Substitutions in a nanobody against flavodoxin 1

An aspartate in a loop of the target, flavodoxin 1, marks this site by hydrogen bonding to the backbone of the binder, a nanobody. All structures and binding effects here come from computation rather than experiment.

Target: MAITGIFFGSDTGNTENIAKMIQKQLGKDVADVHDIAKSSKEDLEGYDILLLGIPTWYYGEAQCDWDDFFPTLEEIDFNGKLVALFGCGDQEDYAEYFCDALGTIRDIIEPRGATIVGHWPTAGYHFEASKGLADDDHFVGLAIDEDRQPELTAERVEKWVKQVSAELHLDDILNA

Starting nanobody: EVQLVESGGGLVQAGGSLRLSCVASGISISNNLLAWYRQPPGNERDWVATIGNVRIAYADSVKGRFTVSRDNAKNTLYLQMNSLEPEDTATYYCWDLIKKIWGQGTLVTVSS

Modelled complex:
Amino acid sequence: MAITGIFFGSDTGNTENIAKMIQKQLGKDVADVHDIAKSSKEDLEGYDILLLGIPTWYYGEAQCDWDDFFPTLEEIDFNGKLVALFGCGDQEDYAEYFCDALGTIRDIIEPRGATIVGHWPTAGYHFEASKGLADDDHFVGLAIDEDRQPELTAERVEKWVKQVSAELHLDDILNA
Amino acid sequence: EVQLVESGGGLVQAGGSLRLSCVASGISISNNLLAWYRQPPGNERDWVATIGNVRIAYADSVKGRFTVSRDNAKNTLYLQMNSLEPEDTATYYCWDLIKKIWGQGTLVTVSS
């Protein structure tokens, strides 16, 4: 059982593919990958370091498996856990709701003690509004747009994983 | 006001044992993510072990010889070091991954 748990929800497979890219970069010895649709409260509780991946649909709606899990997520004590968030959205067709689901998860877990790392710049995105902001210039996690900017995904994931690895001291663990 | 203070370092012969303590004040070691690091003379700081609420992870170089534990009542993290080798000579630090705070370090010297 790895030190890091990656939990994704995915309908079209994009967020699942991103979760697997993250695991590949961290290493299978460092990170396990789980589908939230098949996960329990105890599965999330079994990790001190969590990477949570959620796409945003339509007018800011969370992916359905995550939406079903939210009551369970509200039962978890996140004190002592480090969490990084990632997710997909469409910055053009849903420009007022871009990656809102990142904010939805943040709003559940942060009051419950989670320490969130992996804030990501809004520079290079073209959206109107997002509930997934940490501040004026950062998303609370990695925002990916496979519909409008698919050519940027690999570079964004690579850079974000390096940033998160440093913030979590996973680079030290990888080099041990 | 938040502090981590290591103690228990000293000189020990190869094959010996030593137990280090890291006493926390201003923070709780419960519901926390803590680590031991070491810095050999003239080298960079190396990861030794990490302890969270649910698991402990060890560097390959110390697996089976070192054990991390904690005493919540004393707000203290421990590193039990057995079968010590000269390569274990270093200043040992505790680190809080959440608060991003280092202790001051305690020197361990393993003689051959």

Numbering is sequential, not by antibody convention. Each trial alters the baseline, the best binder so far, in its recognition loops (CDRs).

Problem: CDR2 Arg55 contacts target Met1, Ala2 and Ile3, and CDR3 Trp95 hydrogen bonds to target His169. Would p.Arg55Ile + p.Trp95Asn mature affinity?

Solution: No, predicted affinity stays flat. Ile55 keeps target Ile3 and bonds through its backbone to target Asp48, while Asn95 makes no lasting contact. Gains and losses may cancel.

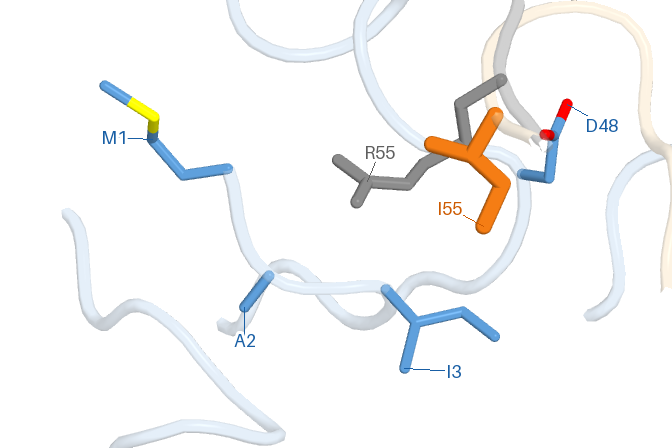
The p.Arg55Ile site (old side chain gray, new orange), with target Met1, Ala2, Ile3 and Asp48 in blue. Throughout, dashed lines are the polar contacts of just the one model drawn; the text counts only contacts that most of the models share.

Problem: CDR1 Asn31 lies against target Asn79 and shares a backbone hydrogen bond with target Gly80. True or false: p.Asn31Glu boosts affinity.

Solution: False; predicted affinity goes down. Glu31 keeps these contacts, but binder Asn53 loses its bond to target Asn79. Negative charge may suit this acidic target poorly.

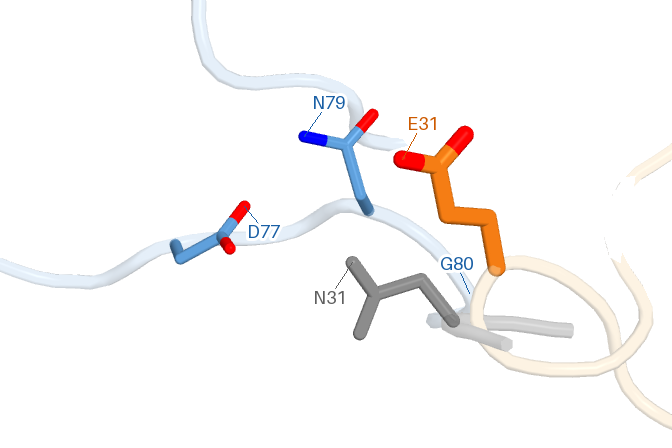
The p.Asn31Glu site with target Asp77, Asn79 and Gly80.

Problem: CDR3 Lys100 grazes target Glu167. What is the net effect of p.Lys100His?

Solution: A net loss in predicted binding. His100 also grazes it, and binder Asn53 loses its bond to target Asn79. Mostly uncharged, histidine probably forfeits lysine's attraction to the glutamate.

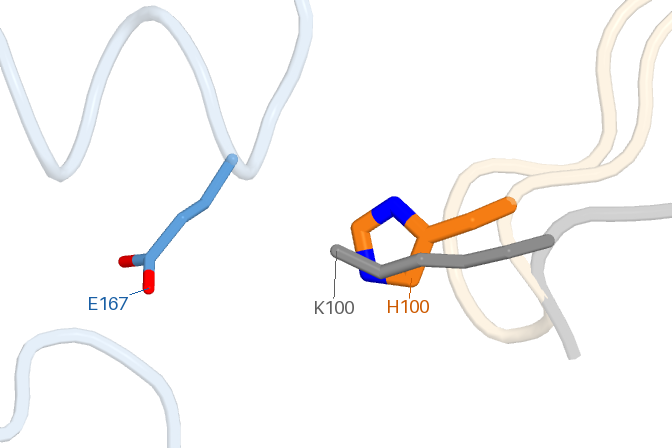
The p.Lys100His site with target Glu167.

Problem: CDR3 Leu97 just reaches target Leu82 and Leu168. Does the p.Leu97Tyr variant bind more tightly or more loosely?

Solution: Neither; it is predicted to bind about as well. The larger ring rests against both leucines and target His169, so added contact need not bring a gain.

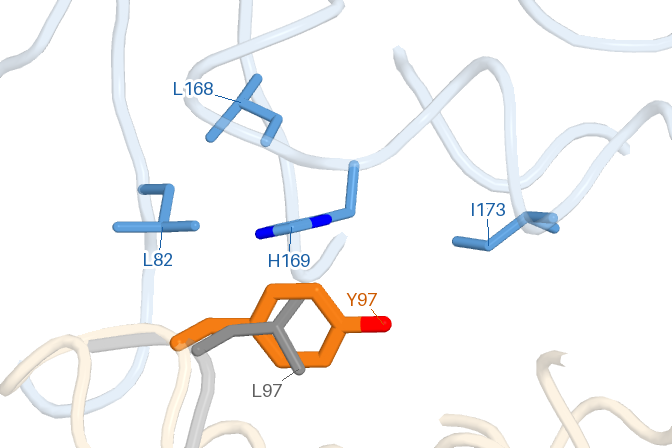
The p.Leu97Tyr site with target Leu82, Leu168 and His169.

Problem: CDR2 Arg55 bonds to the backbone of target Met1 and Ala2, and CDR3 Ile98 sits against target Gly80, Leu82 and Thr115. Does p.Arg55Pro + p.Ile98Leu impair binding?

Solution: Yes, predicted binding is severely impaired, and no reliable bound arrangement emerges. Proline may distort the backbone, or leucine may fit badly; their effects cannot be separated.

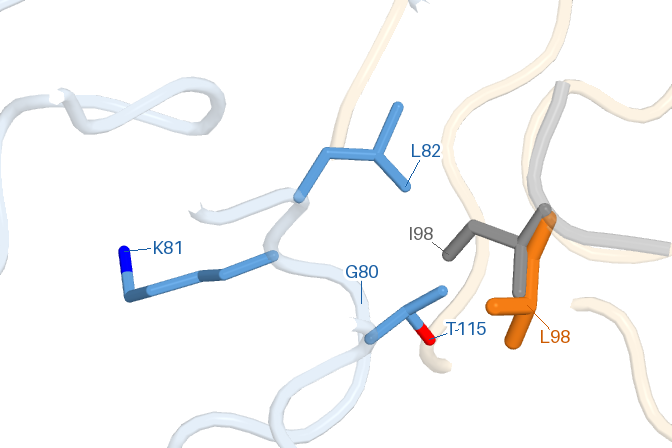
The p.Ile98Leu site, overlaid on the baseline pose, with target Gly80, Leu82 and Thr115.

Problem: In CDR2, Gly52 brushes target Asp48 and Ala59 brushes target Ala176. Does p.Gly52His + p.Ala59Trp at least match the baseline?

Solution: No, predicted binding falls far short, and the binder cannot be placed with confidence. Either bulky side chain might crowd the interface.

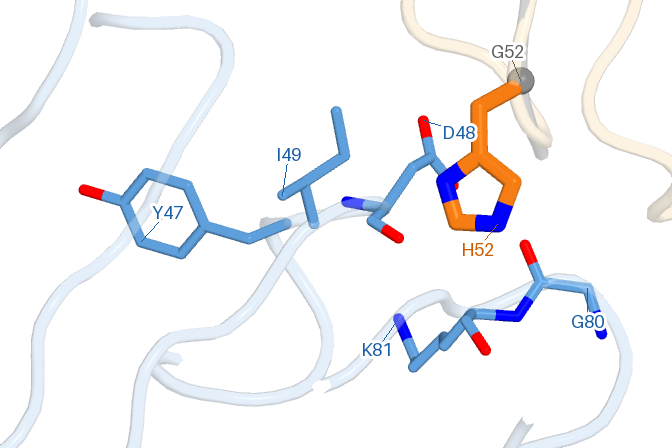
The p.Gly52His site, overlaid on the baseline pose, with target Asp48, Ile49 and Gly80.

Problem: In CDR1, Ile29 makes no lasting contact, while Leu33 meets target Asp48, Ile49 and Leu82. Would p.Ile29Val + p.Leu33Met mature affinity?

Solution: Yes, predicted affinity matures, and both substitutions join the baseline. Met33 keeps the same partners, Val29 stays out of contact, and binder Val54 trades target Tyr47 for Asp48. Flexible methionine may fit the hydrophobic strand residues better, though neither substitution is tested alone.

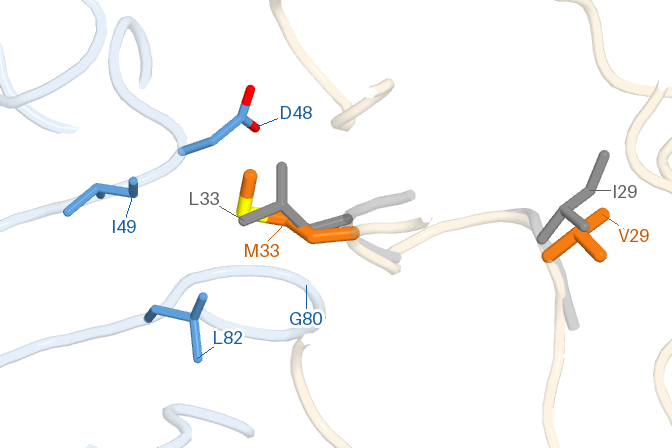
The p.Ile29Val + p.Leu33Met sites with target Asp48, Ile49 and Leu82.

Problem: CDR1 Asn31 still engages target Asn79 and Gly80. True or false: p.Asn31Glu boosts this baseline's affinity.

Solution: False; computed affinity drops. Glu31 preserves those contacts but lies near target Asp77, suggesting repulsion between like charges.

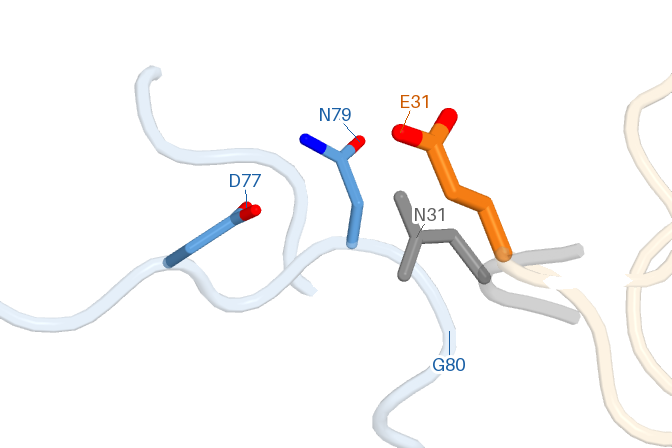
The p.Asn31Glu site with target Asp77, Asn79 and Gly80.

Problem: CDR3 Leu97 now rests on target Leu82. What is the net effect of p.Leu97Tyr?

Solution: A net gain in predicted binding, and it is carried forward. Tyr97 spans target Leu82 and Leu168, while binder Met33 leaves target Asp48. Covering the leucines plausibly helps, but the earlier neutral result suggests that the benefit depends on the altered CDR1.

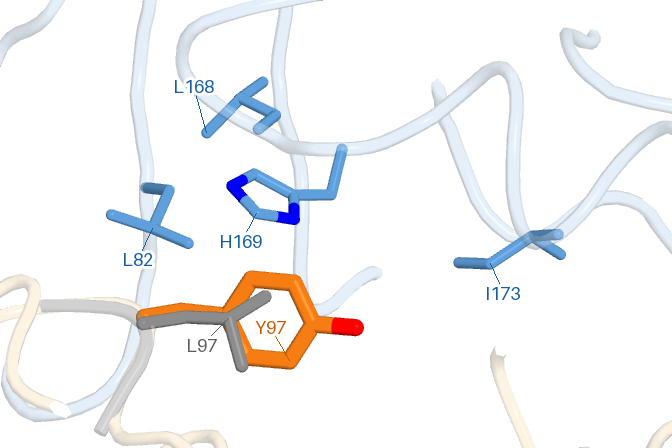
The p.Leu97Tyr site with target Leu82, Leu168 and His169.

Problem: CDR2 Ala57 has no steady partner on the target. Does p.Ala57Leu make binding tighter or looser?

Solution: Tighter, as modelled, and Leu57 enters the baseline. The longer side chain reaches target Ile3, probably burying hydrophobic surface that alanine cannot.

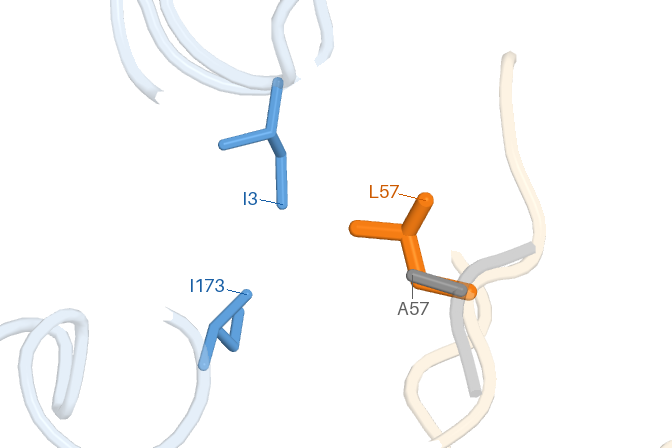
The p.Ala57Leu site with target Ile3 and Ile173.

Problem: CDR2 Ala59 skims target Ala176. Does p.Ala59Met impair binding?

Solution: No; predicted binding is left intact. Met59 likewise only skims the target's last residue, so its extra length apparently goes unused.

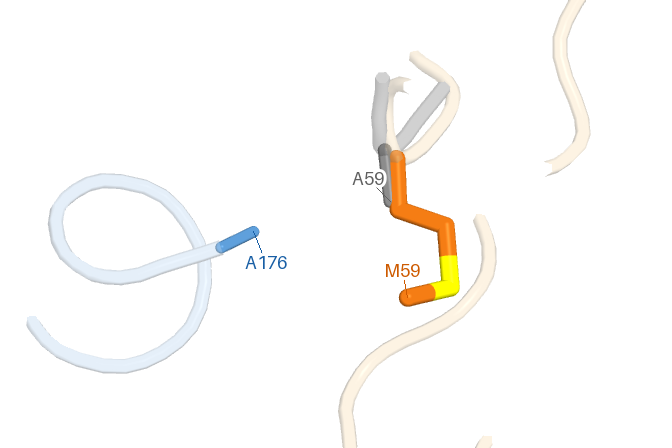
The p.Ala59Met site with target Ala176.

Problem: CDR2 Val54 nestles against target Gly46 and Asp48, its backbone bonded to the aspartate. A binder must be at least as good as the baseline; does p.Val54Leu clear that bar?

Solution: No, predicted binding falls short. Leu54 adds target Tyr47, but binder Arg55 exchanges its hydrogen bonds to target Met1, Ala2 and Asp48 for a bond to target Gly46. The extra bulk may unsettle a close fit.

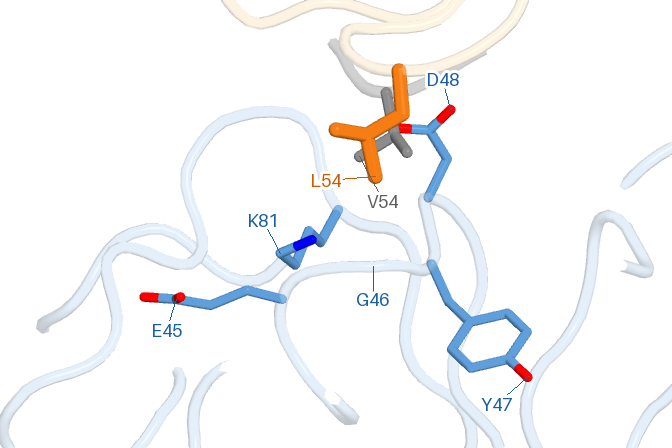
The p.Val54Leu site with target Gly46, Tyr47 and Asp48.

Problem: CDR2 Ala59 remains in light contact with target Ala176. Would p.Ala59Leu mature affinity?

Solution: No, computed affinity stays flat. Leu59 settles onto that alanine and binder Leu57 reaches target Ile173, but packing at this edge seems to count for little.

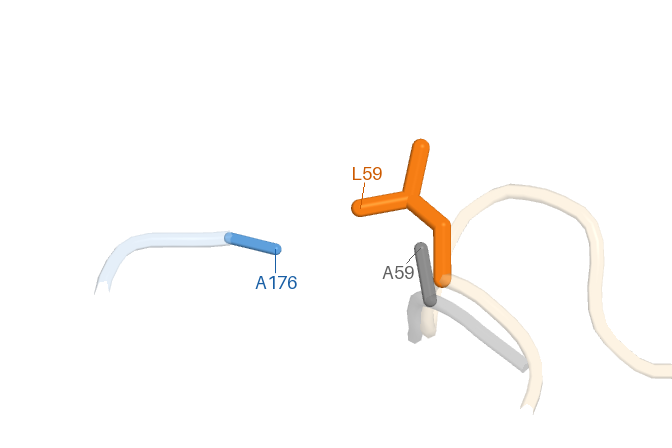
The p.Ala59Leu site with target Ala176.

Problem: CDR2 Leu57 leans on target Ile3. True or false: p.Leu57Ile boosts affinity.

Solution: False; predicted affinity stays level. Ile57 touches target Ile3 and Ile173, and the two isomers probably offer similar hydrophobic cover.

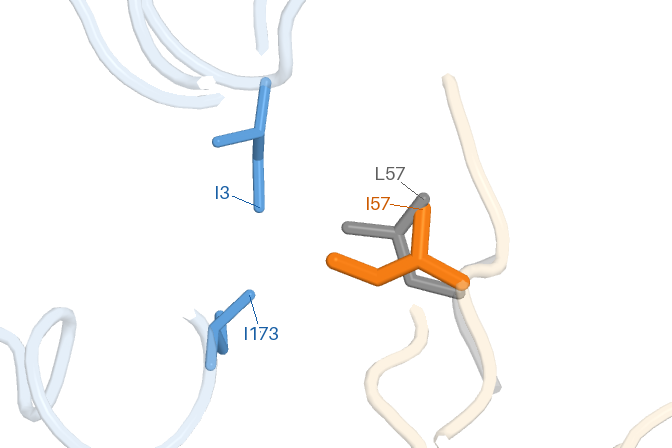
The p.Leu57Ile site with target Ile3 and Ile173.

Problem: CDR1 Asn32 grazes target Gly80, and CDR2 Val54 contacts target Gly46 and Asp48. What is the net effect of p.Asn32Leu + p.Val54Ile?

Solution: A net loss in modelled binding. The contacts are unchanged and do not explain it, and neither substitution can be blamed alone.

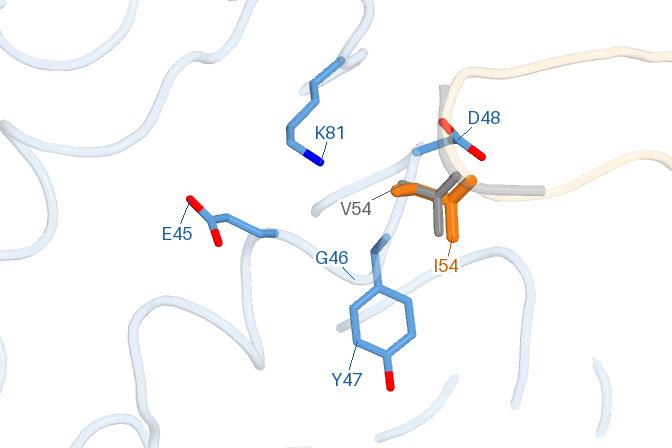
The p.Val54Ile site with target Gly46, Tyr47 and Asp48.

Problem: CDR2 Asn53 bonds through its backbone to target Asp48 and through its side chain to the backbone of target Asn79. Does p.Asn53Gln tighten or loosen binding?

Solution: Neither; predicted binding is about the same. Gln53 keeps target Asp48 but gives up Asn79 to lie against Gly80. A new salt bridge between binder Lys100 and target Glu167 may compensate.

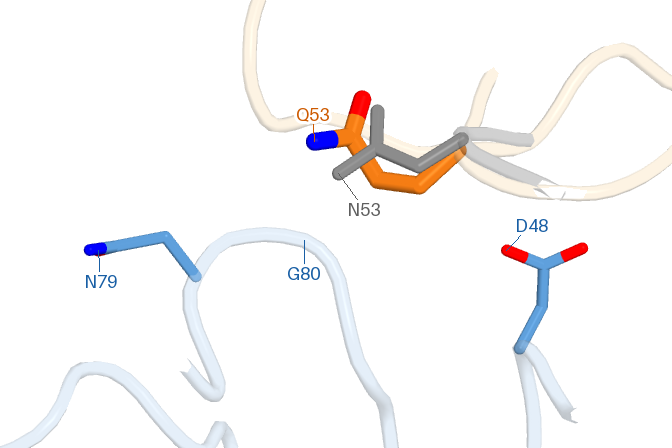
The p.Asn53Gln site with target Asp48, Asn79 and Gly80.

Problem: In CDR1, Asn31 engages target Asn79 and Gly80, and Met33 covers target Ile49 and Leu82. Does p.Asn31Leu + p.Met33Ile impair binding?

Solution: Yes, predicted binding is impaired. Leu31 keeps the same partners, while Ile33 touches target Asp48, Gly80 and Leu82 but misses Ile49. That lost hydrophobic contact may matter, although the two effects are not separated.

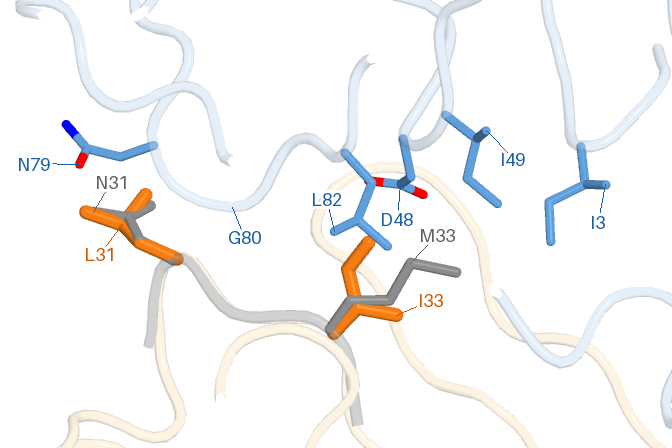
The p.Asn31Leu + p.Met33Ile sites with target Ile49, Asn79, Gly80 and Leu82.

The best design overall carries p.Ile29Val + p.Leu33Met + p.Ala57Leu + p.Leu97Tyr. It is predicted to bind far better than the starting nanobody, with a confidently modelled interface.

Final nanobody: EVQLVESGGGLVQAGGSLRLSCVASGISVSNNMLAWYRQPPGNERDWVATIGNVRILYADSVKGRFTVSRDNAKNTLYLQMNSLEPEDTATYYCWDYIKKIWGQGTLVTVSS

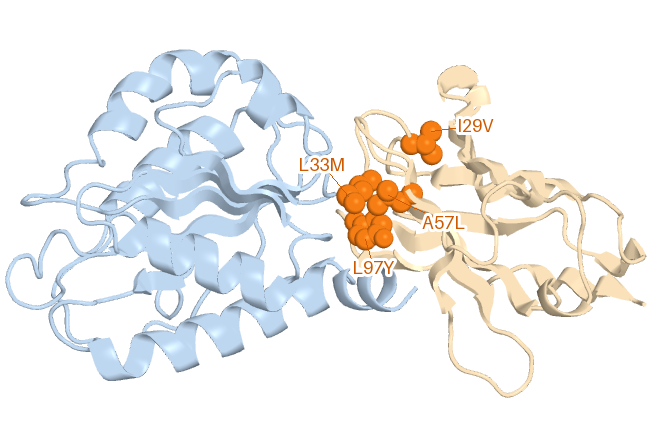
The final complex, target pale blue and binder pale orange, with side chains that differ from the start as orange spheres.

The predictions favor a binder that combines backbone hydrogen bonds with well-fitted hydrophobic side chains. The backbone of binder residues 53 to 55 holds target Asp48, binder Asn31 pairs with target Gly80, and binder Arg55 bonds to the target's amino-terminal backbone. Binder Tyr37, Trp47 and Trp102 in the framework, with Trp95 in CDR3, supply aromatic contacts between target His169 and Ala176.

For hydrophobic cover, the favored binder residues are Met33 (tested together with Val29) over target Ile49 and Leu82, Tyr97 in that background over target Leu82 and Leu168, and leucine or isoleucine at 57 against target Ile3. Binder Ile98 stays against target Gly80 and Thr115. Binder position 53 accepts asparagine or glutamine, and 59 tolerates methionine or leucine without gain.

The predictions disfavor glutamate at binder position 31, leucine in place of Val54 and histidine in place of Lys100. The paired substitutions p.Asn32Leu + p.Val54Ile and p.Asn31Leu + p.Met33Ile also lose ground, and the largest predicted losses come from p.Arg55Pro + p.Ile98Leu and p.Gly52His + p.Ala59Trp.